An aspartate juts from a strand of the target, a DUF1949 domain-containing protein from Acetobacteraceae, near a short glycine-rich loop. The binder facing it is a nanobody of 125 residues. All structures and outcomes here are model predictions, and none comes from an experiment.

Target sequence: GGLVRAYGGTAAECLRTAPSRPLVPMCGLTFHCGFSEHALMRARLLAMDATIEAETFGADGVDLRITLPQAREEEARARITDITRGQAVIRVVEDPDPETH

Starting nanobody, numbered sequentially along the chain: QVQLQESGGGTVQPGGSLKLSCSAAPELTLSKLNVGWFRQAPGQEREFVAGISNILDRTYYADSVKGRFTISRDNAMNAVYLQMNSVKAEDTAVYYCAALKDSGSIRAAEHYSYWGQGTQVTVSS

Folding the sequences together gives this model.
């Protein structure tokens, strides 16, 4: 076990051993946060293994689109709400890009 | 690499209205891109006018055009528009449509990868 995984994780990342594609339902969320919240937002979402799909920097902050397992949607919403002190309006992405999966 | 095309430029009187259009080649889906309008008057640097993000369809405007110009997106037509109302002489410029893939600052021209060739808007009596 460990030798094969270590090799796949370090030297040959160009050909990682993909797990069988689990049929885990995914969700996408979009929201806006201020510049002062952005670094913490990234850290907390990445720590829960959310994928940050896109970031658009505007005059007053950052628009974010993220993806994560649907089972973790409530946790992500709580973190976003907490970091933005309830100011973020979180929307569900209706048609997640299937090519990202 | 001309994958965006502006149209709708022309001459308009002060206080009048004009609608600019930005259309894209079929391989470039504008609903998946941030789209911005920039303008350049003779002797001036190119400046940001308006933008629409692909994430939340949030709109952004330069202070000089807020309340007068409106950016919008029509995904069925693969197009973005700039409605210019209450135009002023200082709005005279070549207007460029540009698109920004993935991540970047919507106001920063150097972050945009796709550019149209521009359409002239002239505000005169």
């Amino acid at each position: 076990g460990g030798l094969v995984r270590a090799y796949g994780g370090t030297a040959a990342e160009c050909l990682r051993t993909a797990p069988s594609r689990p049929l885990v339902p995914m969700c996408g969320l979009t929201f806006h946060c201020g510049f002062s919240e952005h670094a913490l937002m990234r850290a907390r979402l990445l720590a829960m293994d959310a994928t940050i799909e896109a970031e658009t920097f505007g005059a007053d902050g950052v628009d974010l689109r993220i993806t994560l397992p649907q089972a973790r949607e409530e946790e992500a919403r709580a973190r976003i709400t907490d970091i933005t002190r309830g100011q973020a309006v979180i929307r569900v992405v209706e048609d997640p890009d299937p090519e990202t999966h | 690499q001309v994958q965006l095309q502006e149209s709708g430029g022309g001459t308009v009187q002060p206080g009048g209205s004009l609608k600019l259009s930005c259309s894209a080649a079929p391989e470039l889906t504008l609903s998946k891109l941030n789209v911005g309008w920039f303008r350049q008057a003779p002797g001036q640097e190119r400046e940001f006018v308006a933008g629409i993000s692909n994430i939340l369809d949030r709109t952004y405007y330069a202070d000089s055009v807020k309340g007068r110009f409106t950016i919008s997106r029509d995904n069925a037509m693969n197009a973005v528009y700039l409605q210019m109302n209450s135009v002023k002489a200082e709005d005279t410029a070549v207007y460029y449509c540009a698109a920004l893939k993935d991540s970047g600052s919507i106001r920063a021209a150097e972050h945009y990868s796709y550019w149209g060739q521009g359409t002239q808007v002239t505000v005169s009596s």

That aspartate is the target's D63. In the starting model, it hydrogen-bonds to the binder's S53 and Y60 and forms a salt bridge with R58, all in CDR2. The binder's CDR3 runs alongside target residues E55 to F57.

## Variant 1: G104I

G104I, in CDR3, is predicted to destabilize the complex. The glycine makes backbone hydrogen bonds with the target's E55 and F57, whereas the isoleucine variant cannot be placed reliably. A branched side chain probably fits poorly where backbones come so close.

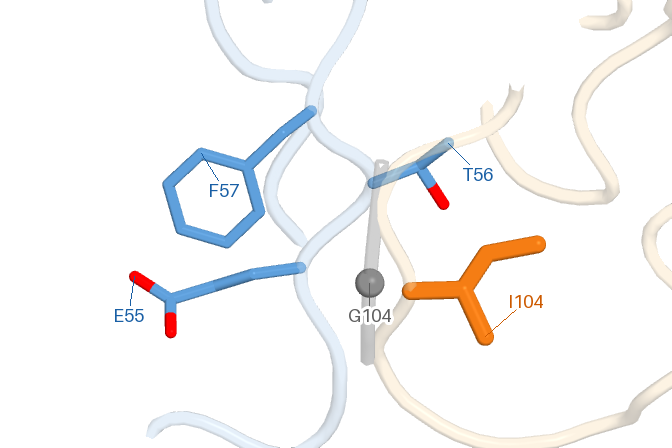
G104I beside target E55, T56 and F57, with the old side chain gray, the new one orange and the target blue. Throughout, dashed lines are the polar contacts of just the one model drawn; the discussion ignores those that don't recur across predictions.

## Variant 2: Y60G

Y60G, in CDR2, ranks better and becomes the running best. The tyrosine lay against target G58 and hydrogen-bonded to D63; glycine keeps no lasting contact, and the binder's I106 leaves target T56. These losses do not explain the improvement.

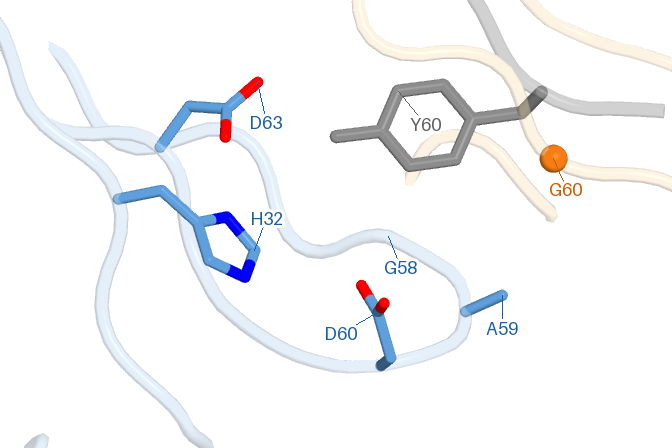
Y60G near target G58, A59, D60 and D63.

## Variant 3: R107L

R107L, in CDR3, is predicted to strengthen binding and is carried forward. Arginine only grazed target A59, but leucine settles against G58, as does the binder's I106. A nonpolar side chain plausibly suits the flat surface that a glycine exposes.

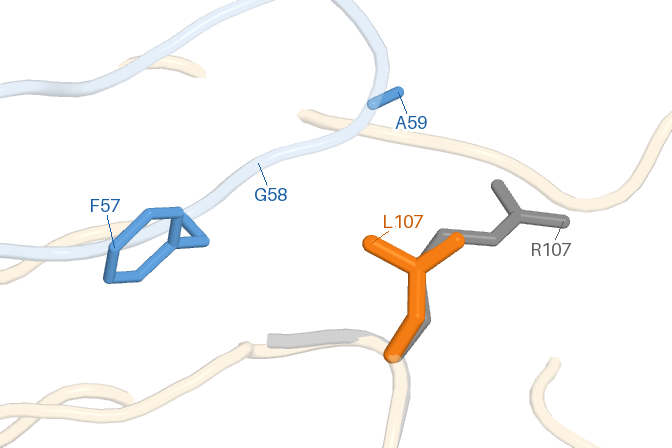
R107L with target F57, G58 and A59.

## Variant 4: S53N, L56F, L107F

With S53N and L56F in CDR2 and L107F in CDR3, the design is expected to be a weaker binder. N53 still bonds to target D63 but leaves T56. F56 gives up target T30 and D63 while reaching R91, and F107 adds A59. The binder's I55 loses target A54, E55 and R65, suggesting that larger neighbours displace it, though no single replacement can be blamed.

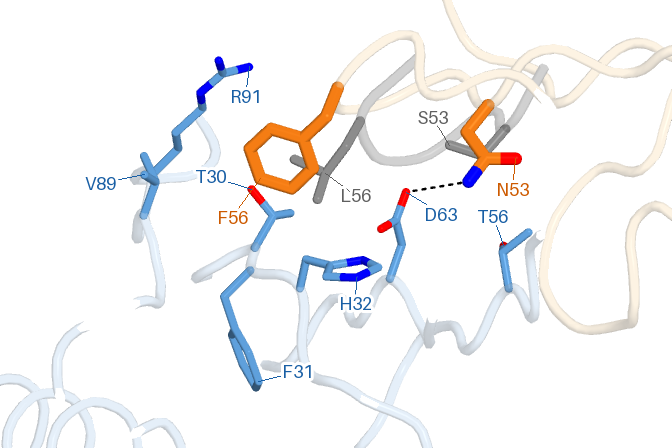
L56F and S53N among target T30, F31, H32, T56, D63 and R91.

## Variant 5: S103T

S103T, in CDR3, is predicted to be tolerated, with no gain, so serine stays. Both residues carry a hydroxyl, rest against target E55 and hydrogen-bond to its backbone. The binder's I55 slips off E55 at no evident cost.

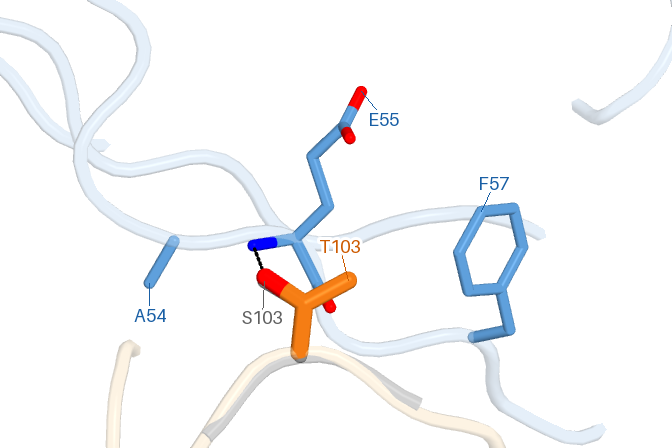
S103T next to target A54, E55 and F57.

## Variant 6: K32R

K32R, in CDR1, ranks about level with the running best and is not kept. Lysine had no persistent partner, while arginine forms a salt bridge with target E99. Exposed charge pairs often add little, because water competes for both partners.

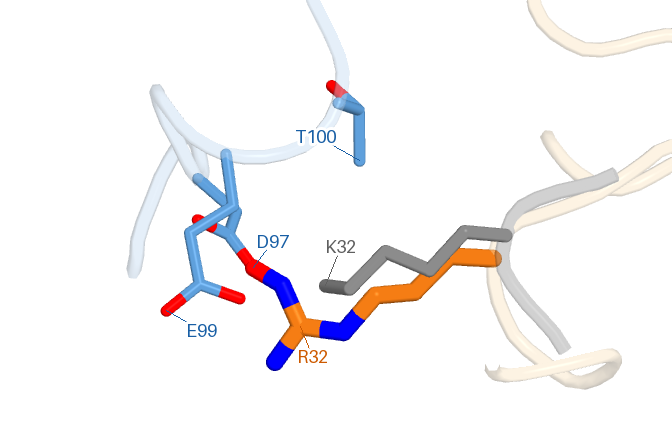
K32R with target D97, E99 and T100.

## Variant 7: K32R, G60W, D102P

Combining K32R, G60W and the CDR3 replacement D102P is predicted to be severely damaging. R32 only brushes target E99, W60 covers G58 and A59, and the backbone of P102 bonds to T56. Meanwhile the binder's S53, S103 and I106 lose their packing against target T56, E55 and G58, respectively. The responsibility cannot be divided from this variant alone.

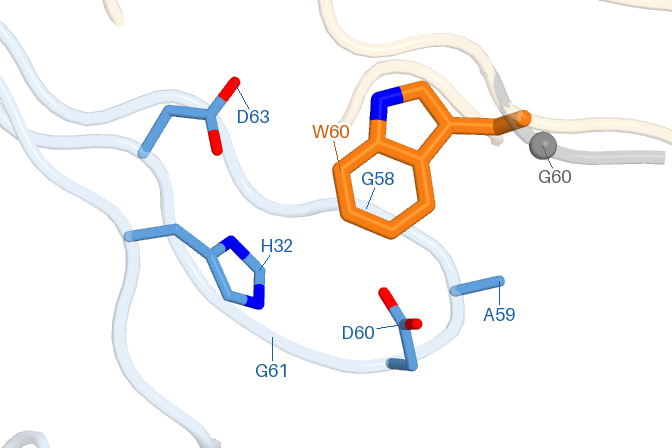
G60W near target G58, A59, D60 and D63.

## Variant 8: D102P

Alone, D102P ranks worse, though less so than the preceding combination. Aspartate made no regular contact, and proline again gains a backbone hydrogen bond to target T56. However, the binder's S53 loses T56, while I55 and S103 lose packing against E55. Proline's rigid ring may bend CDR3 at its neighbours' expense.

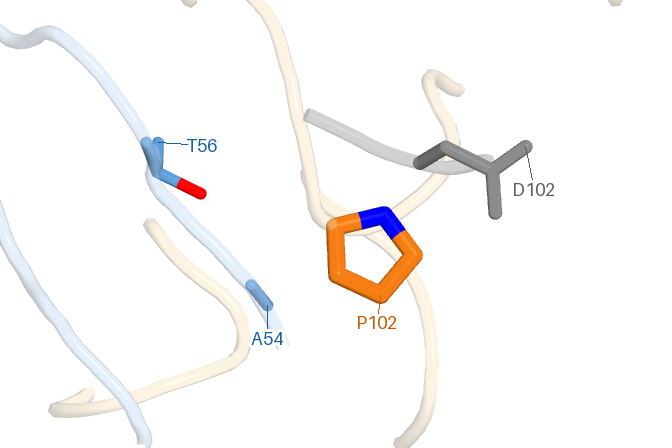
D102P beside target A54 and T56.

## Variant 9: N34E, I106L, L107M

N34E in CDR1, with I106L and L107M in CDR3, is predicted to weaken binding sharply. E34 retains asparagine's contacts with target T56. L106 keeps the backbone bond to F57 but shifts from G58 to T56, which the binder's S53 leaves, and M107 moves from G58 to A59. Uncovering G58 or adding negative charge to an acidic site could be costly, but neither is isolated.

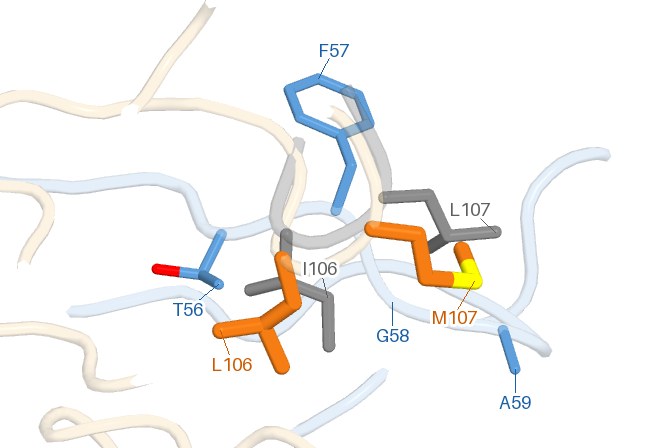
I106L and L107M along target T56, F57, G58 and A59.

## Variant 10: T59P

T59P, in CDR2, is predicted to be advantageous and joins the running best. Neither residue holds a contact with the target, and the binder's R58 loses its salt bridge to D63. The contacts offer no explanation, although proline might steady the loop.

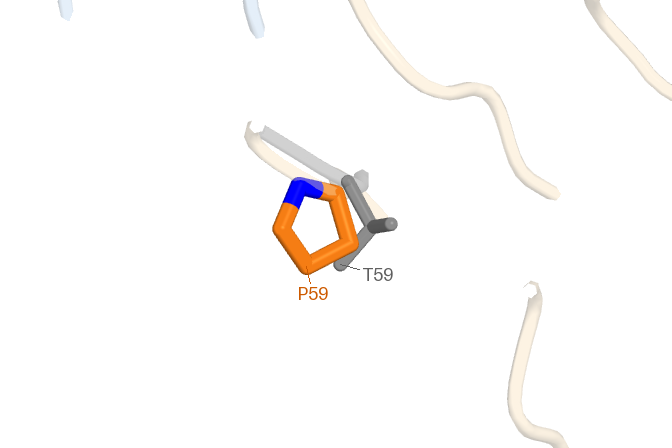
T59P, with no target residue close enough to draw.

## Variant 11: K32R

On the design carrying P59, K32R leaves predicted binding essentially unchanged and is set aside. Neither lysine nor arginine engages the target here, so the earlier salt bridge to E99 appears undependable.

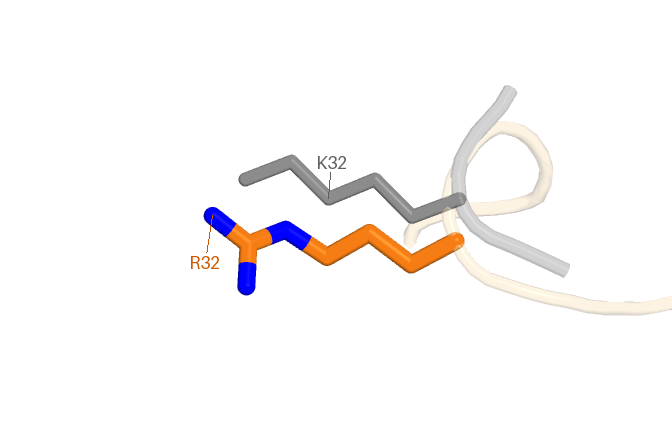
K32R, with no target residue within drawing range.

## Variant 12: R58S, G60W, S105N

Together, R58S and G60W in CDR2 and S105N in CDR3 are predicted to stabilize the complex, and all are carried forward. S58 trades arginine's contacts with target H32 and D60 for a hydrogen bond to D63. W60 spreads across target T56 to A59 and D63, and hydrogen-bonds to D60. N105 leans on F57, which serine only skimmed. The binder's I106 moves from G58 to T56, and L107 adds A59.

Tryptophan reaches much more of the target than in variant 7, perhaps because shortening residue 58 makes room. The credit still belongs to the group.

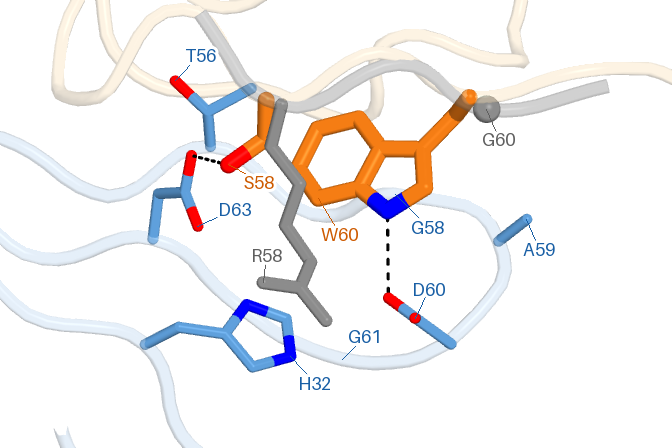
G60W and R58S with target H32, T56, G58, A59, D60 and D63.

## Variant 13: S53T, S58P, S103A

The combination of S53T, S58P and S103A ranks far worse. The binder's S53 and S58 hydrogen-bonded to target D63, and S103 to the backbone of E55, but the variant has no trustworthy binding geometry. Proline and alanine lack hydroxyls, and threonine adds bulk; any of these changes could contribute.

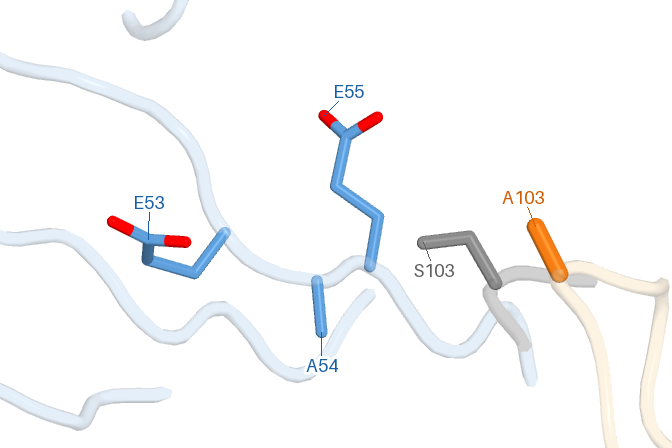
S103A near target E53, A54 and E55, with the variant laid onto the earlier design's pose.

## Variant 14: S103T

S103T again makes no appreciable difference to the ranking, and serine remains. Threonine preserves both the packing against target E55 and the bond to its backbone, suggesting that either small hydroxyl side chain serves.

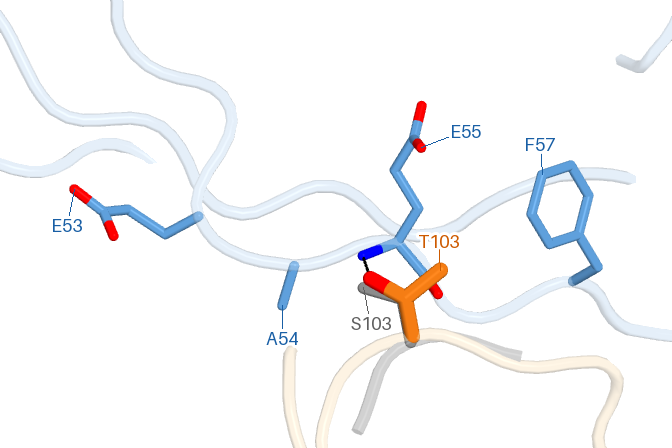
S103T beside target E53, A54, E55 and F57.

## Variant 15: K32R

K32R is predicted to be neutral on this running best too, and is not adopted. Arginine rests against target E99, where lysine had no stable contact. This position seems peripheral to the interface.

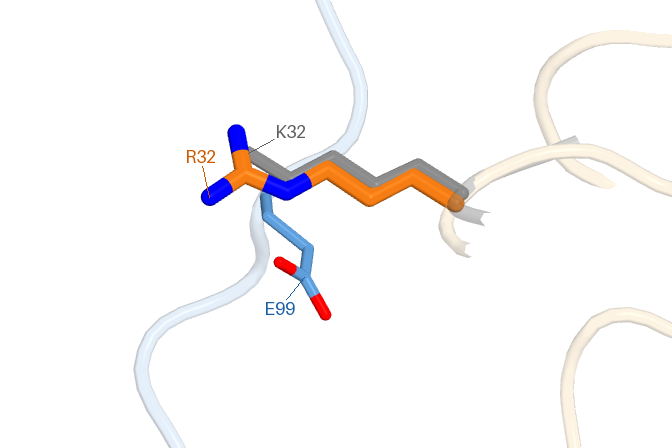
K32R next to target E99.

## Variant 16: I55T

I55T, in CDR2, is expected to give a much weaker binder. Isoleucine lies across neighbouring target strands, touching T30, A54, E55, D63, L64 and R65. Threonine loses A54 and E55. Being shorter and more polar, it probably covers this patch poorly.

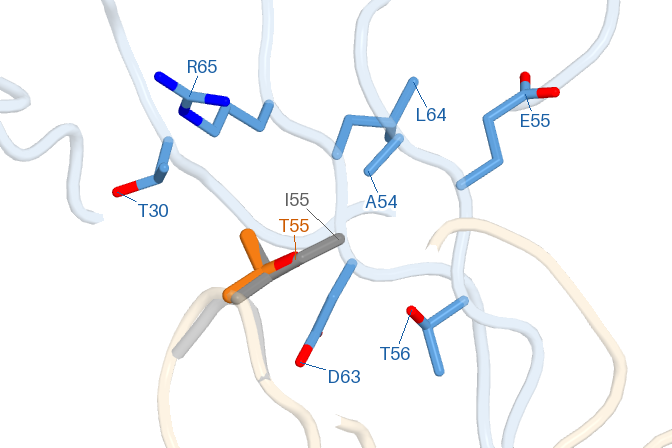
I55T among target T30, A54, E55, D63, L64 and R65.

## Variant 17: L56G

L56G, in CDR2, is predicted to destabilize the complex greatly. Leucine nestles against target T30, F31, H32, D63 and R91, and glycine maintains none of these contacts. Lost nonpolar packing is the likely cause, possibly compounded by a looser loop.

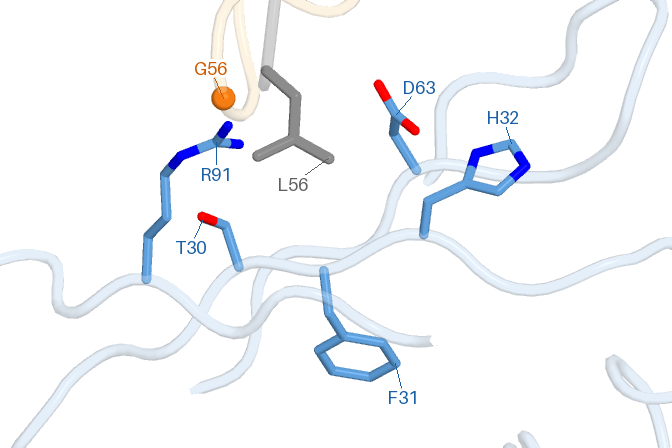
L56G with target T30, F31, H32, D63 and R91.

## Variant 18: G104M

G104M ranks worse and is dropped. Methionine keeps glycine's backbone bond to target F57 but loses the one to E55, and the binder's N105 comes away from F57. As with isoleucine, a large side chain seems to obstruct the backbone pairing.

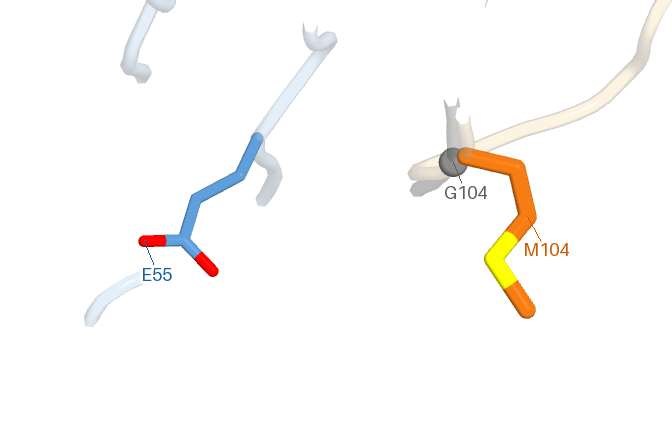
G104M beside target E55.

## What this target wants

The overall best is variant 12, which differs from the start by R58S, T59P, Y60W, S105N and R107L. It ranks far better than the start, and its interface is predicted with confidence.

Final sequence: QVQLQESGGGTVQPGGSLKLSCSAAPELTLSKLNVGWFRQAPGQEREFVAGISNILDSPWYADSVKGRFTISRDNAMNAVYLQMNSVKAEDTAVYYCAALKDSGNILAAEHYSYWGQGTQVTVSS

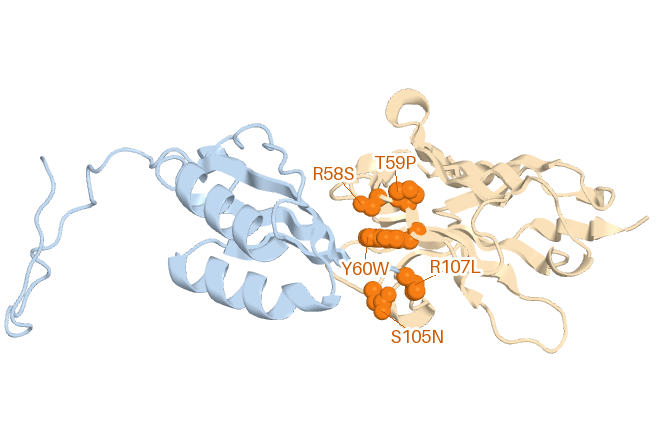
The whole final complex, with the target pale blue, the binder pale orange and side chains that differ from the start as orange spheres.

The predictions favor aliphatic side chains at binder positions 55 and 56, covering the target's strands around T30 and D63. They also favor CDR3 lying close along target E55 to F57, with serine or threonine at 103, glycine at 104 and leucine at 107 over G58 and A59. The best design pairs the backbone of I106 with F57, sets N34 against T56 and offers D63 hydrogen bonds from S53 and S58, although these residues are changed only in groups. Proline is favored at 59, and tryptophan at 60 in the company of S58 and N105.

The models argue against shrinking 55 or 56, bulk at 104, proline at 102 and altering the interface serines together. Arginine at 32 brings no predicted gain, even when it reaches target E99.